User: The target is the PqqD family protein of the HPr-rel-A system from Sphingobium subterraneum.

Target sequence: MTHYRPAGKDALVVRSLDGFTLLYHRPSGQTHLVASPVPEIIQVLQKVDADISTLYEVLAHDFDLGDRAEAIAELTHHVDALVALGLIRPA

Starting nanobody, numbered sequentially along the chain: QVQLQESGGGLVQAGGSLRLSCAASGSNTDFVLMTWYRQAPGKQREWVATMTSSGNTNYASSVEGRFTLSRDNAKNTVYLQMNSLKPEDTAVYYCNLYRPNEDYWGQGTQVTVSS

The two are predicted to dock like this:
Amino acid sequence: MTHYRPAGKDALVVRSLDGFTLLYHRPSGQTHLVASPVPEIIQVLQKVDADISTLYEVLAHDFDLGDRAEAIAELTHHVDALVALGLIRPA
Amino acid sequence: QVQLQESGGGLVQAGGSLRLSCAASGSNTDFVLMTWYRQAPGKQREWVATMTSSGNTNYASSVEGRFTLSRDNAKNTVYLQMNSLKPEDTAVYYCNLYRPNEDYWGQGTQVTVSS
Repeated sequence: MTHYRPAGKDALVVRSLDGFTLLYHRPSGQTHLVASPVPEIIQVLQKVDADISTLYEVLAHDFDLGDRAEAIAELTHHVDALVALGLIRPA
Repeated sequence: QVQLQESGGGLVQAGGSLRLSCAASGSNTDFVLMTWYRQAPGKQREWVATMTSSGNTNYASSVEGRFTLSRDNAKNTVYLQMNSLKPEDTAVYYCNLYRPNEDYWGQGTQVTVSS
């Protein structure tokens, strides 16, 4: 199973704004406006390296994610986007 | 309130094995993640392995195939079986209990692998 981690130590500055989250990526200088579950994914990955199944279990603890297979597919999409943006990377 | 106690560390020759234990006690020992980290002198703390409450396990690539997590729910204990130990596995090993808005850490147990 592929594990993920933040692309760099202390690379992201996270700030809440009216139901959204701003992610400032220091190495690139870019700001991303994101909504759940992206901030929650980032929070987990700053503590542990995790595969998609682990992310699902953490998020399902506090949120109703519905069907497991559909939730896994949606999380995979979010993770792939974060990798493409250079905010997280495969470990 | 949760307390974590690591045990099972020690001195072992390369190629040997150790089993670390992380025993949880207190009023609520439920976890979302139980994680082992390690820290060698002069280095940053490194993630080693994580177990979810459902028993799904994740391992760092440097230890996969050599280290195995297991648990004994009756004892509220998670184990890290470390086989084929190498000198680079030398570190203080810490366990962490995670649930939303709460982190608990043990005091650490020293593992020293001699060549």

All structures and mutation effects here are inferred from a structure prediction model, not measured.

What do V32M in the binder's CDR1 and Y98S in its CDR3 do?

Advisor: This variant is expected to be a far weaker binder, so the starting design remains the incumbent. Binder V32 rests against target V58 and H61, and Y98 against target K47. The variant cannot be placed reliably on the target. Methionine may crowd its site, while serine gives up the ring that lies along the lysine.

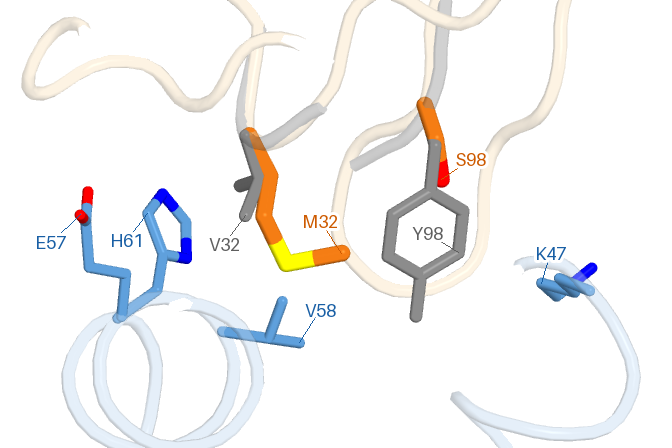
V32M and Y98S overlaid on the incumbent's pose near target K47, V58 and H61, with old side chains gray, new ones orange and target residues blue. Here and below, any dashes link polar atoms that lie close in one sampled model; the text follows the consensus of the predictions, so the two can differ.

User: What about N58H and Y59F in CDR2?

Advisor: They are predicted to weaken binding greatly. Binder N58 hydrogen bonds to target H3 and T54, whereas Y59 only grazes that histidine. No dependable pose emerges. A bulkier ring at 58 may not reproduce the amide's bonding geometry, though the mutations are not tested separately.

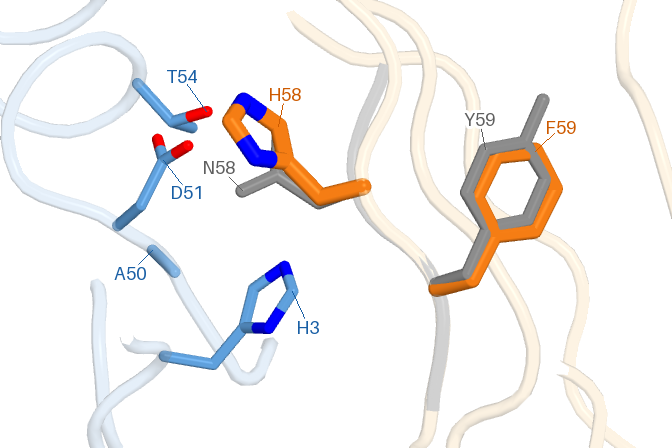
N58H and Y59F overlaid on the incumbent's pose near target H3 and T54.

User: And L33P in CDR1 with D103G in CDR3?

Advisor: The pair scores far below the incumbent. Binder L33 sits on the hydrophobic target residues V48 and V58, and D103 forms a salt bridge with target K47. The new placement is uncertain, but glycine removes the charge and proline could distort the backbone.

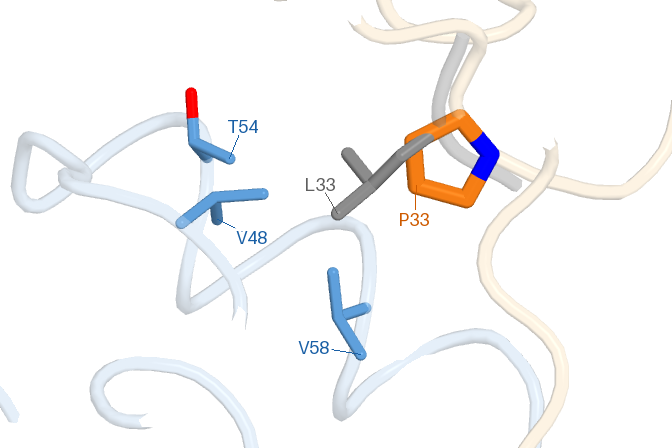
L33P overlaid on the incumbent's pose near target V48 and V58.

User: How do S54A and Y59L in CDR2 fare?

Advisor: They give a much poorer predicted binder, with no clear pose. Alanine lacks the hydroxyl through which binder S54 bonds to target E57. Y59 hardly meets the target, so any cost of leucine may lie in the nanobody's own packing.

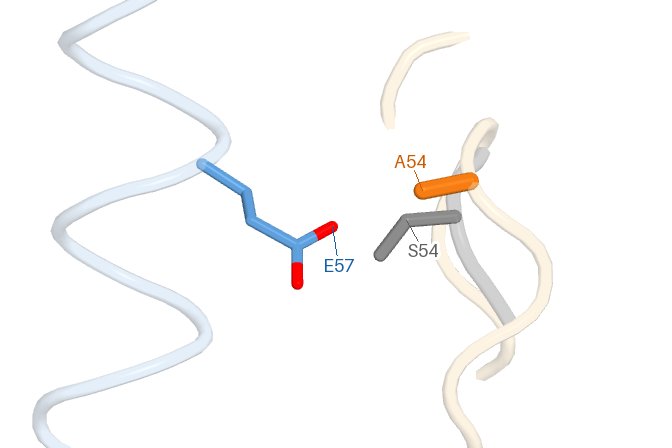
S54A beside target E57.

User: What happens with T29S and D30S in CDR1, plus P100R in CDR3?

Advisor: They are predicted to destabilize the complex. Binder T29 and D30 have no consistent target partner, while P100 lies against target H61 and D62. Without a reliable pose, the contacts cannot show which mutation is responsible.

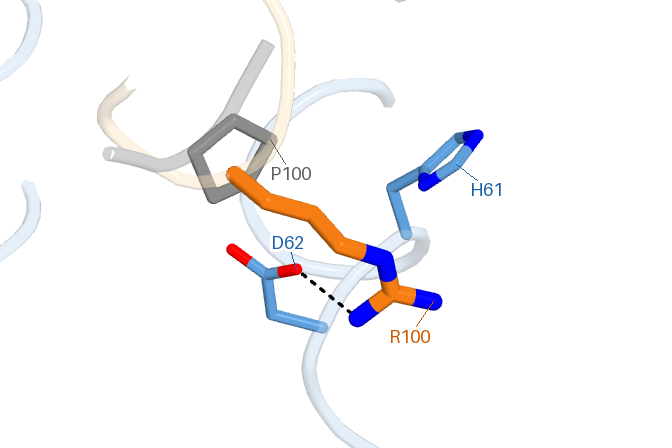
P100R beside target H61 and D62.

User: And N56S in CDR2 with P100Y in CDR3?

Advisor: This variant scores below the incumbent, and its placement is unresolved. Binder N56 hydrogen bonds to target T54, which the shorter serine may not reach. Tyrosine may also fit poorly where the compact proline sits.

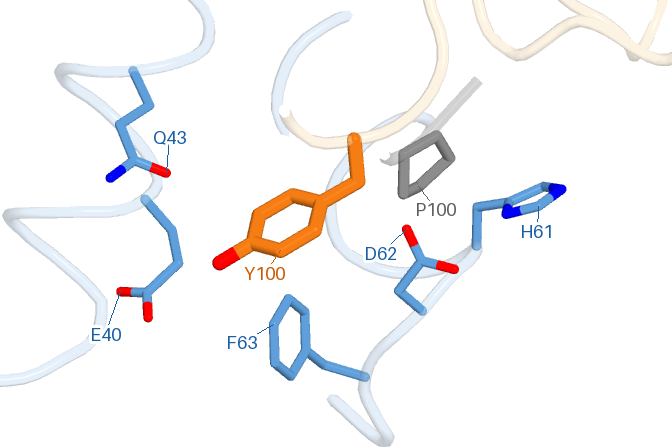
P100Y near target H61, D62 and F63.

User: What about P100R and N101R, both in CDR3?

Advisor: Together they are predicted to strengthen binding, and this variant becomes the incumbent. R100 gives up the proline's packing and only brushes target D62, but R101 hydrogen bonds to target Q43, where N101 had no steady partner. The backbone of binder S54 also gains a bond to target E57.

Long, positive side chains plausibly suit a patch bordered by the target's acidic E40 and D62. Since P100R also appears in a losing variant, N101R looks the likelier contributor, but it is not isolated.

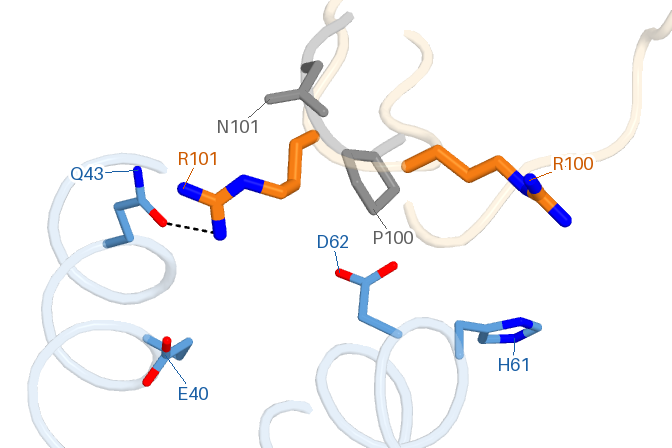
P100R and N101R near target E40, Q43 and D62.

User: What do F31Y and V32A in CDR1 do?

Advisor: The result is a far better predicted binder and takes over as incumbent. F31 had no lasting contact, whereas Y31 bonds to target H61 through its backbone. A32 keeps the valine's contacts with target V58 and H61.

Elsewhere, binder D30 gains a hydrogen bond to target H61, and framework Y37 gains one to target K47. Binder N56 switches its bond from target T54 to E57, T52 leaves that threonine, and S54 loses its backbone bond. The smaller alanine may let CDR1 settle closer and the interface readjust.

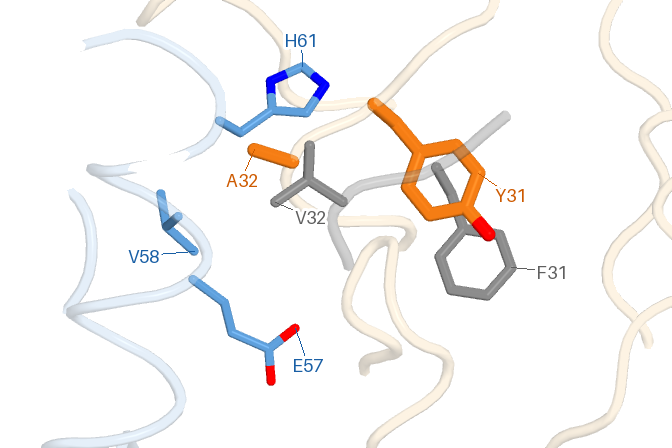
V32A and F31Y near target E57, V58 and H61.

User: How about Y31F, S54G and R100K, one in each CDR?

Advisor: This combination scores above the incumbent and replaces it. F31 retains the backbone bond to target H61, suggesting that the tyrosine hydroxyl is dispensable. R100 by now packs against target D62 and bonds to it through the binder backbone, and K100 does the same.

G54 loses the serine's bond to target E57, but binder N56 gains packing on that glutamate, and R101 on target F63. That bond is therefore not essential here, so the earlier S54A and Y59L result may owe more to Y59L, or to alanine lacking glycine's flexibility.

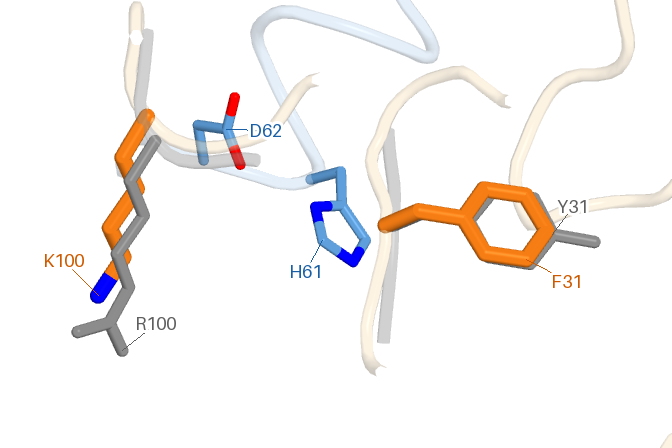
R100K and Y31F near target H61 and D62.

User: What comes of N58M in CDR2 and Y98A in CDR3?

Advisor: They are predicted to destabilize the complex severely, leaving no trustworthy pose. In the incumbent, N58 bonds to target H3 and the backbone of target D49. Y98 bonds to target Q43 and nestles among target Q43, K47 and V58. Methionine lacks the amide, and alanine probably leaves a cavity.

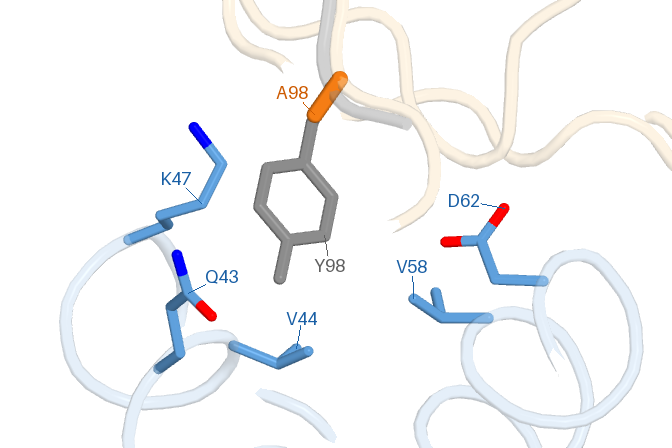
Y98A overlaid on the incumbent's pose near target Q43, K47 and V58.

User: And T52Y in CDR2 with K100N and R101N in CDR3?

Advisor: This is expected to be a much weaker binder, and its position is uncertain. Binder T52 bonds to target E57, where tyrosine may be too large. K100 contacts target D62, while R101 now forms a salt bridge with target E40 alongside its Q43 and F63 contacts. The asparagines sacrifice both reach and charge.

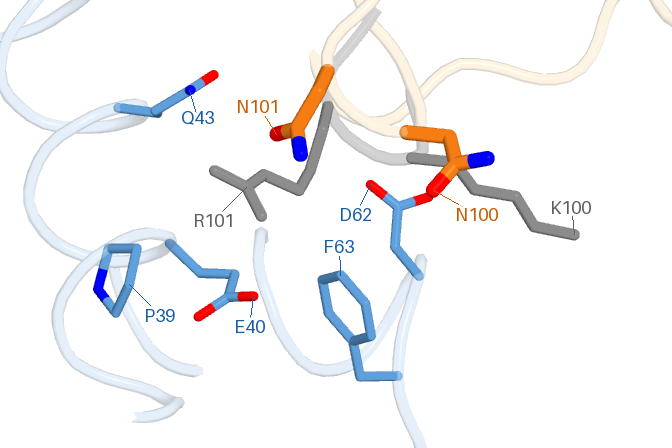
R101N and K100N near target E40, Q43, D62 and F63.

User: What about D30P and A32Y in CDR1, with N58T in CDR2?

Advisor: The variant scores far below the incumbent, without a settled pose. Proline cannot supply the D30 side chain's bond to target H61. Tyrosine may overfill the alanine's space against target V58 and H61, and threonine may fail to bridge target H3 and D49.

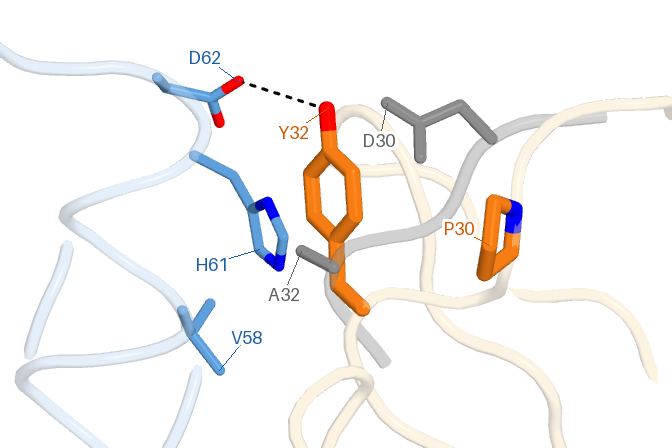
A32Y and D30P near target V58, H61 and D62.

User: How do T52L in CDR2 and Y98H in CDR3 compare?

Advisor: They make a far poorer predicted binder that cannot be confidently positioned. Leucine has no hydroxyl to offer target E57. Histidine is aromatic but shorter and more polar than tyrosine, so it may not span target Q43, K47 and V58.

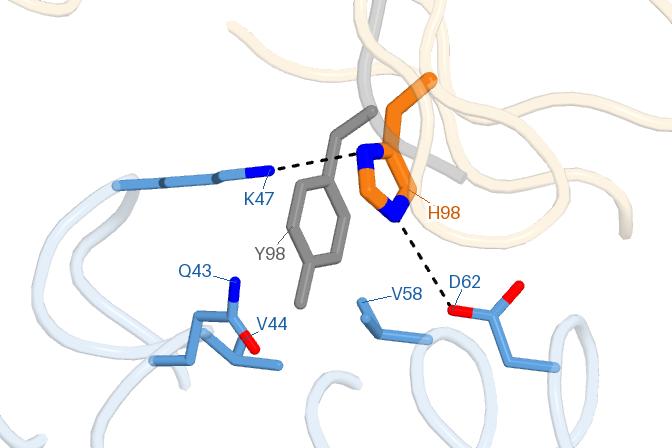
Y98H near target Q43, K47 and V58.

User: And Y98N with K100D in CDR3?

Advisor: These are predicted to weaken binding sharply. The pose is unclear, but asparagine loses the broad ring that covers target K47 and V58. Aspartate puts a negative charge where lysine meets target D62, probably causing repulsion.

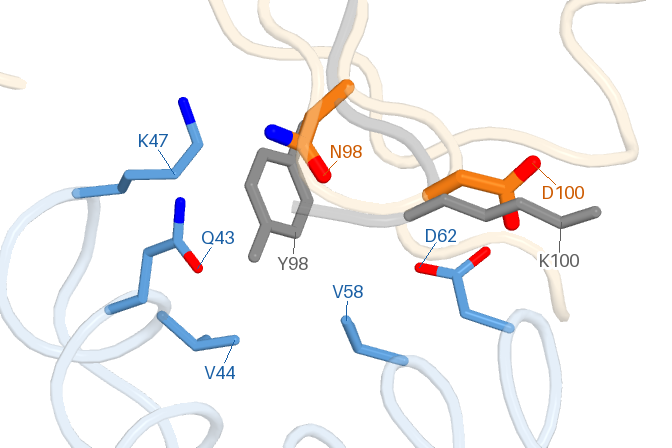
Y98N and K100D overlaid on the incumbent's pose near target Q43, K47 and D62.

User: What do D30H, T52R and Y98E do across the three CDRs?

Advisor: They score far below the incumbent and yield no reliable arrangement. The replaced side chains bond to target H61, E57 and Q43, respectively. Arginine might seem to complement target E57, and glutamate target K47, but charge pairing may not compensate for a poorer fit.

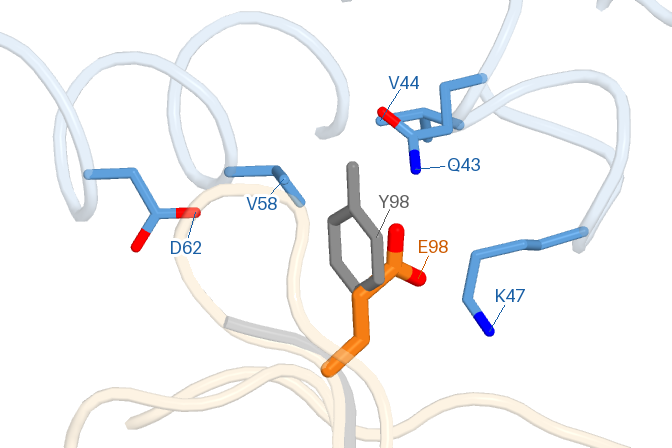
Y98E overlaid on the incumbent's pose near target Q43, K47 and V58.

User: What about L33I in CDR1, with Y98R and R99D in CDR3?

Advisor: A much weaker binder is expected, with its placement unresolved. Isoleucine branches differently from the leucine resting on target V58. R98 would bring positive charge beside target K47, and D99 negative charge near target D62, which R99 only skims. Either could be repulsive.

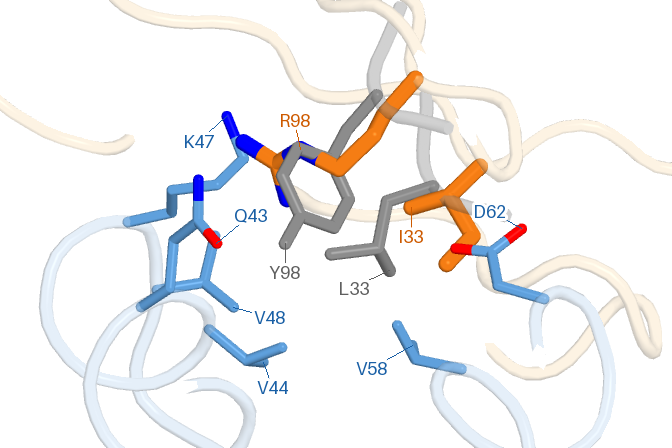
Y98R and L33I overlaid on the incumbent's pose near target K47, V48 and V58.

User: How does R99Q with D103W in CDR3 fare?

Advisor: It is predicted to destabilize the complex greatly, and the nanobody adopts a different pose. Q99 loses the arginine's glancing contact with target D62. W103 lies against target V44, K47, V48 and V58, but the salt bridge to K47 is gone. Added hydrophobic contact apparently does not make up for the original arrangement.

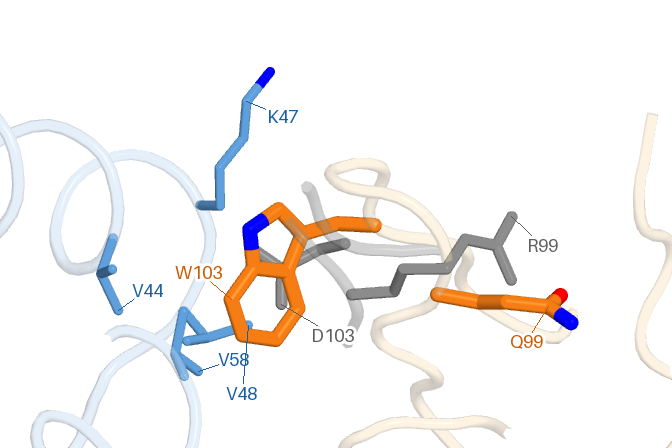
D103W and R99Q near target V44, K47, V48 and V58, with the incumbent overlaid on the variant's pose.

User: And A32L in CDR1, with S53T and N56K in CDR2?

Advisor: This is a far poorer predicted binder, lacking a dependable pose. Leucine may crowd target V58 and H61, consistent with the other large replacements at binder position 32. Binder S53 scarcely reaches target H61. Lysine, despite its complementary charge, may not match the way N56 bonds and packs against target E57.

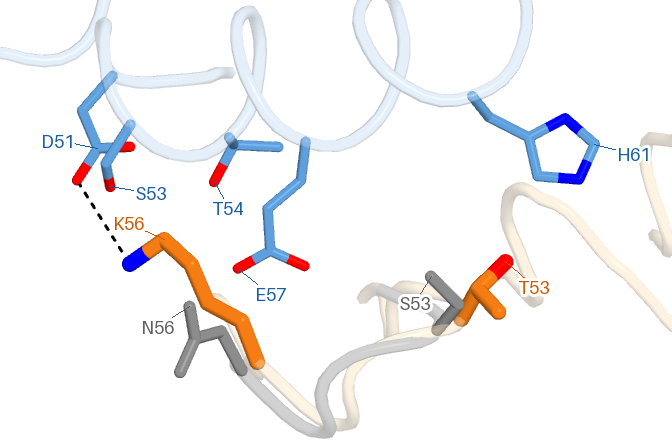
N56K and S53T near target T54, E57 and H61.

User: What happens with N56H and N58S in CDR2, plus N96P in CDR3?

Advisor: They are predicted to weaken binding by a wide margin. H56 merely grazes target E57, S58 trades the bonds to target H3 and D49 for a faint contact with target V48, and P96 loses the asparagine's bond to target K47. Binder A32 and Y98 also come away from target V58, and Y37 loses a bond to target K47. Proline may disturb the base of CDR3, though its share is unknown.

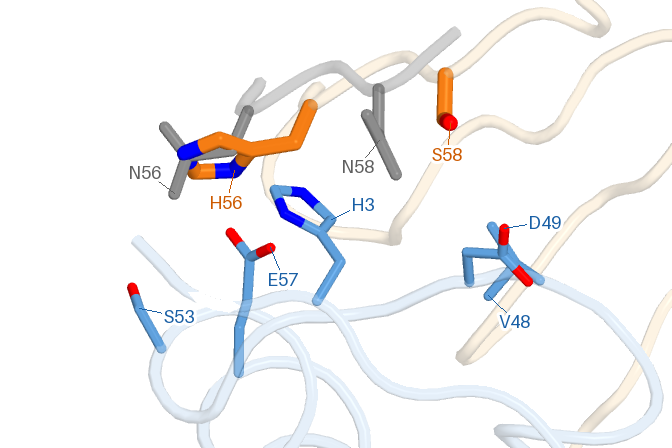
N56H and N58S near target H3, V48, D49 and E57.

User: Which design is best overall, and what does this target want from a binder?

Advisor: The best carries V32A, S54G, P100K and N101R, with position 31 back to phenylalanine. It has a confidently modelled interface and is expected to be a far stronger binder than the start.

Final sequence: QVQLQESGGGLVQAGGSLRLSCAASGSNTDFALMTWYRQAPGKQREWVATMTSGGNTNYASSVEGRFTLSRDNAKNTVYLQMNSLKPEDTAVYYCNLYRKREDYWGQGTQVTVSS

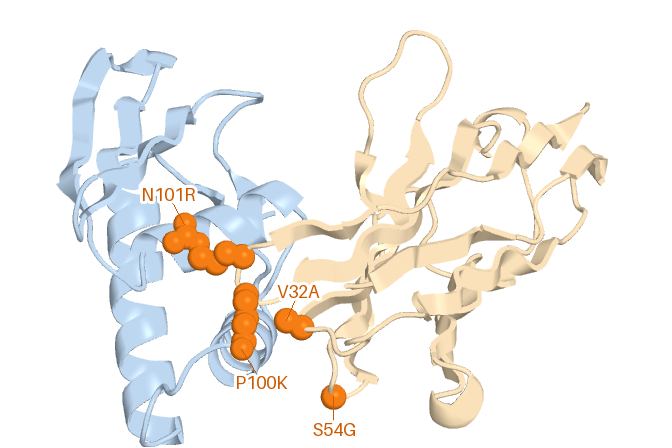
The final complex, with the target pale blue, the binder pale orange and side chains that differ from the start as orange spheres.

Because the mutations come in groups, preferences at single positions are inferences. In CDR3, the predictions favor long, positive side chains at 100 and 101, with lysine against target D62 and arginine reaching target E40, Q43 and F63. They favor keeping tyrosine at 98, and surrounding target K47 with the binder's acidic D103 and polar N96 and Y37.

In CDR1, they favor a small residue at 32, with D30 and the backbone of 31 bonding to target H61. Binder L33 covers target V58, while W47 and T50 cover target V48. In CDR2, compact polar side chains are preferred: T52 and N56 for target E57, and N58 for target H3 and D49, with glycine accepted at 54.

The predictions disfavor variants with bulky residues at binder positions 32 or 52, proline at 30, 33 or 96, acidic residues at 99 or 100, or replacements of N56, N58, Y98 or D103.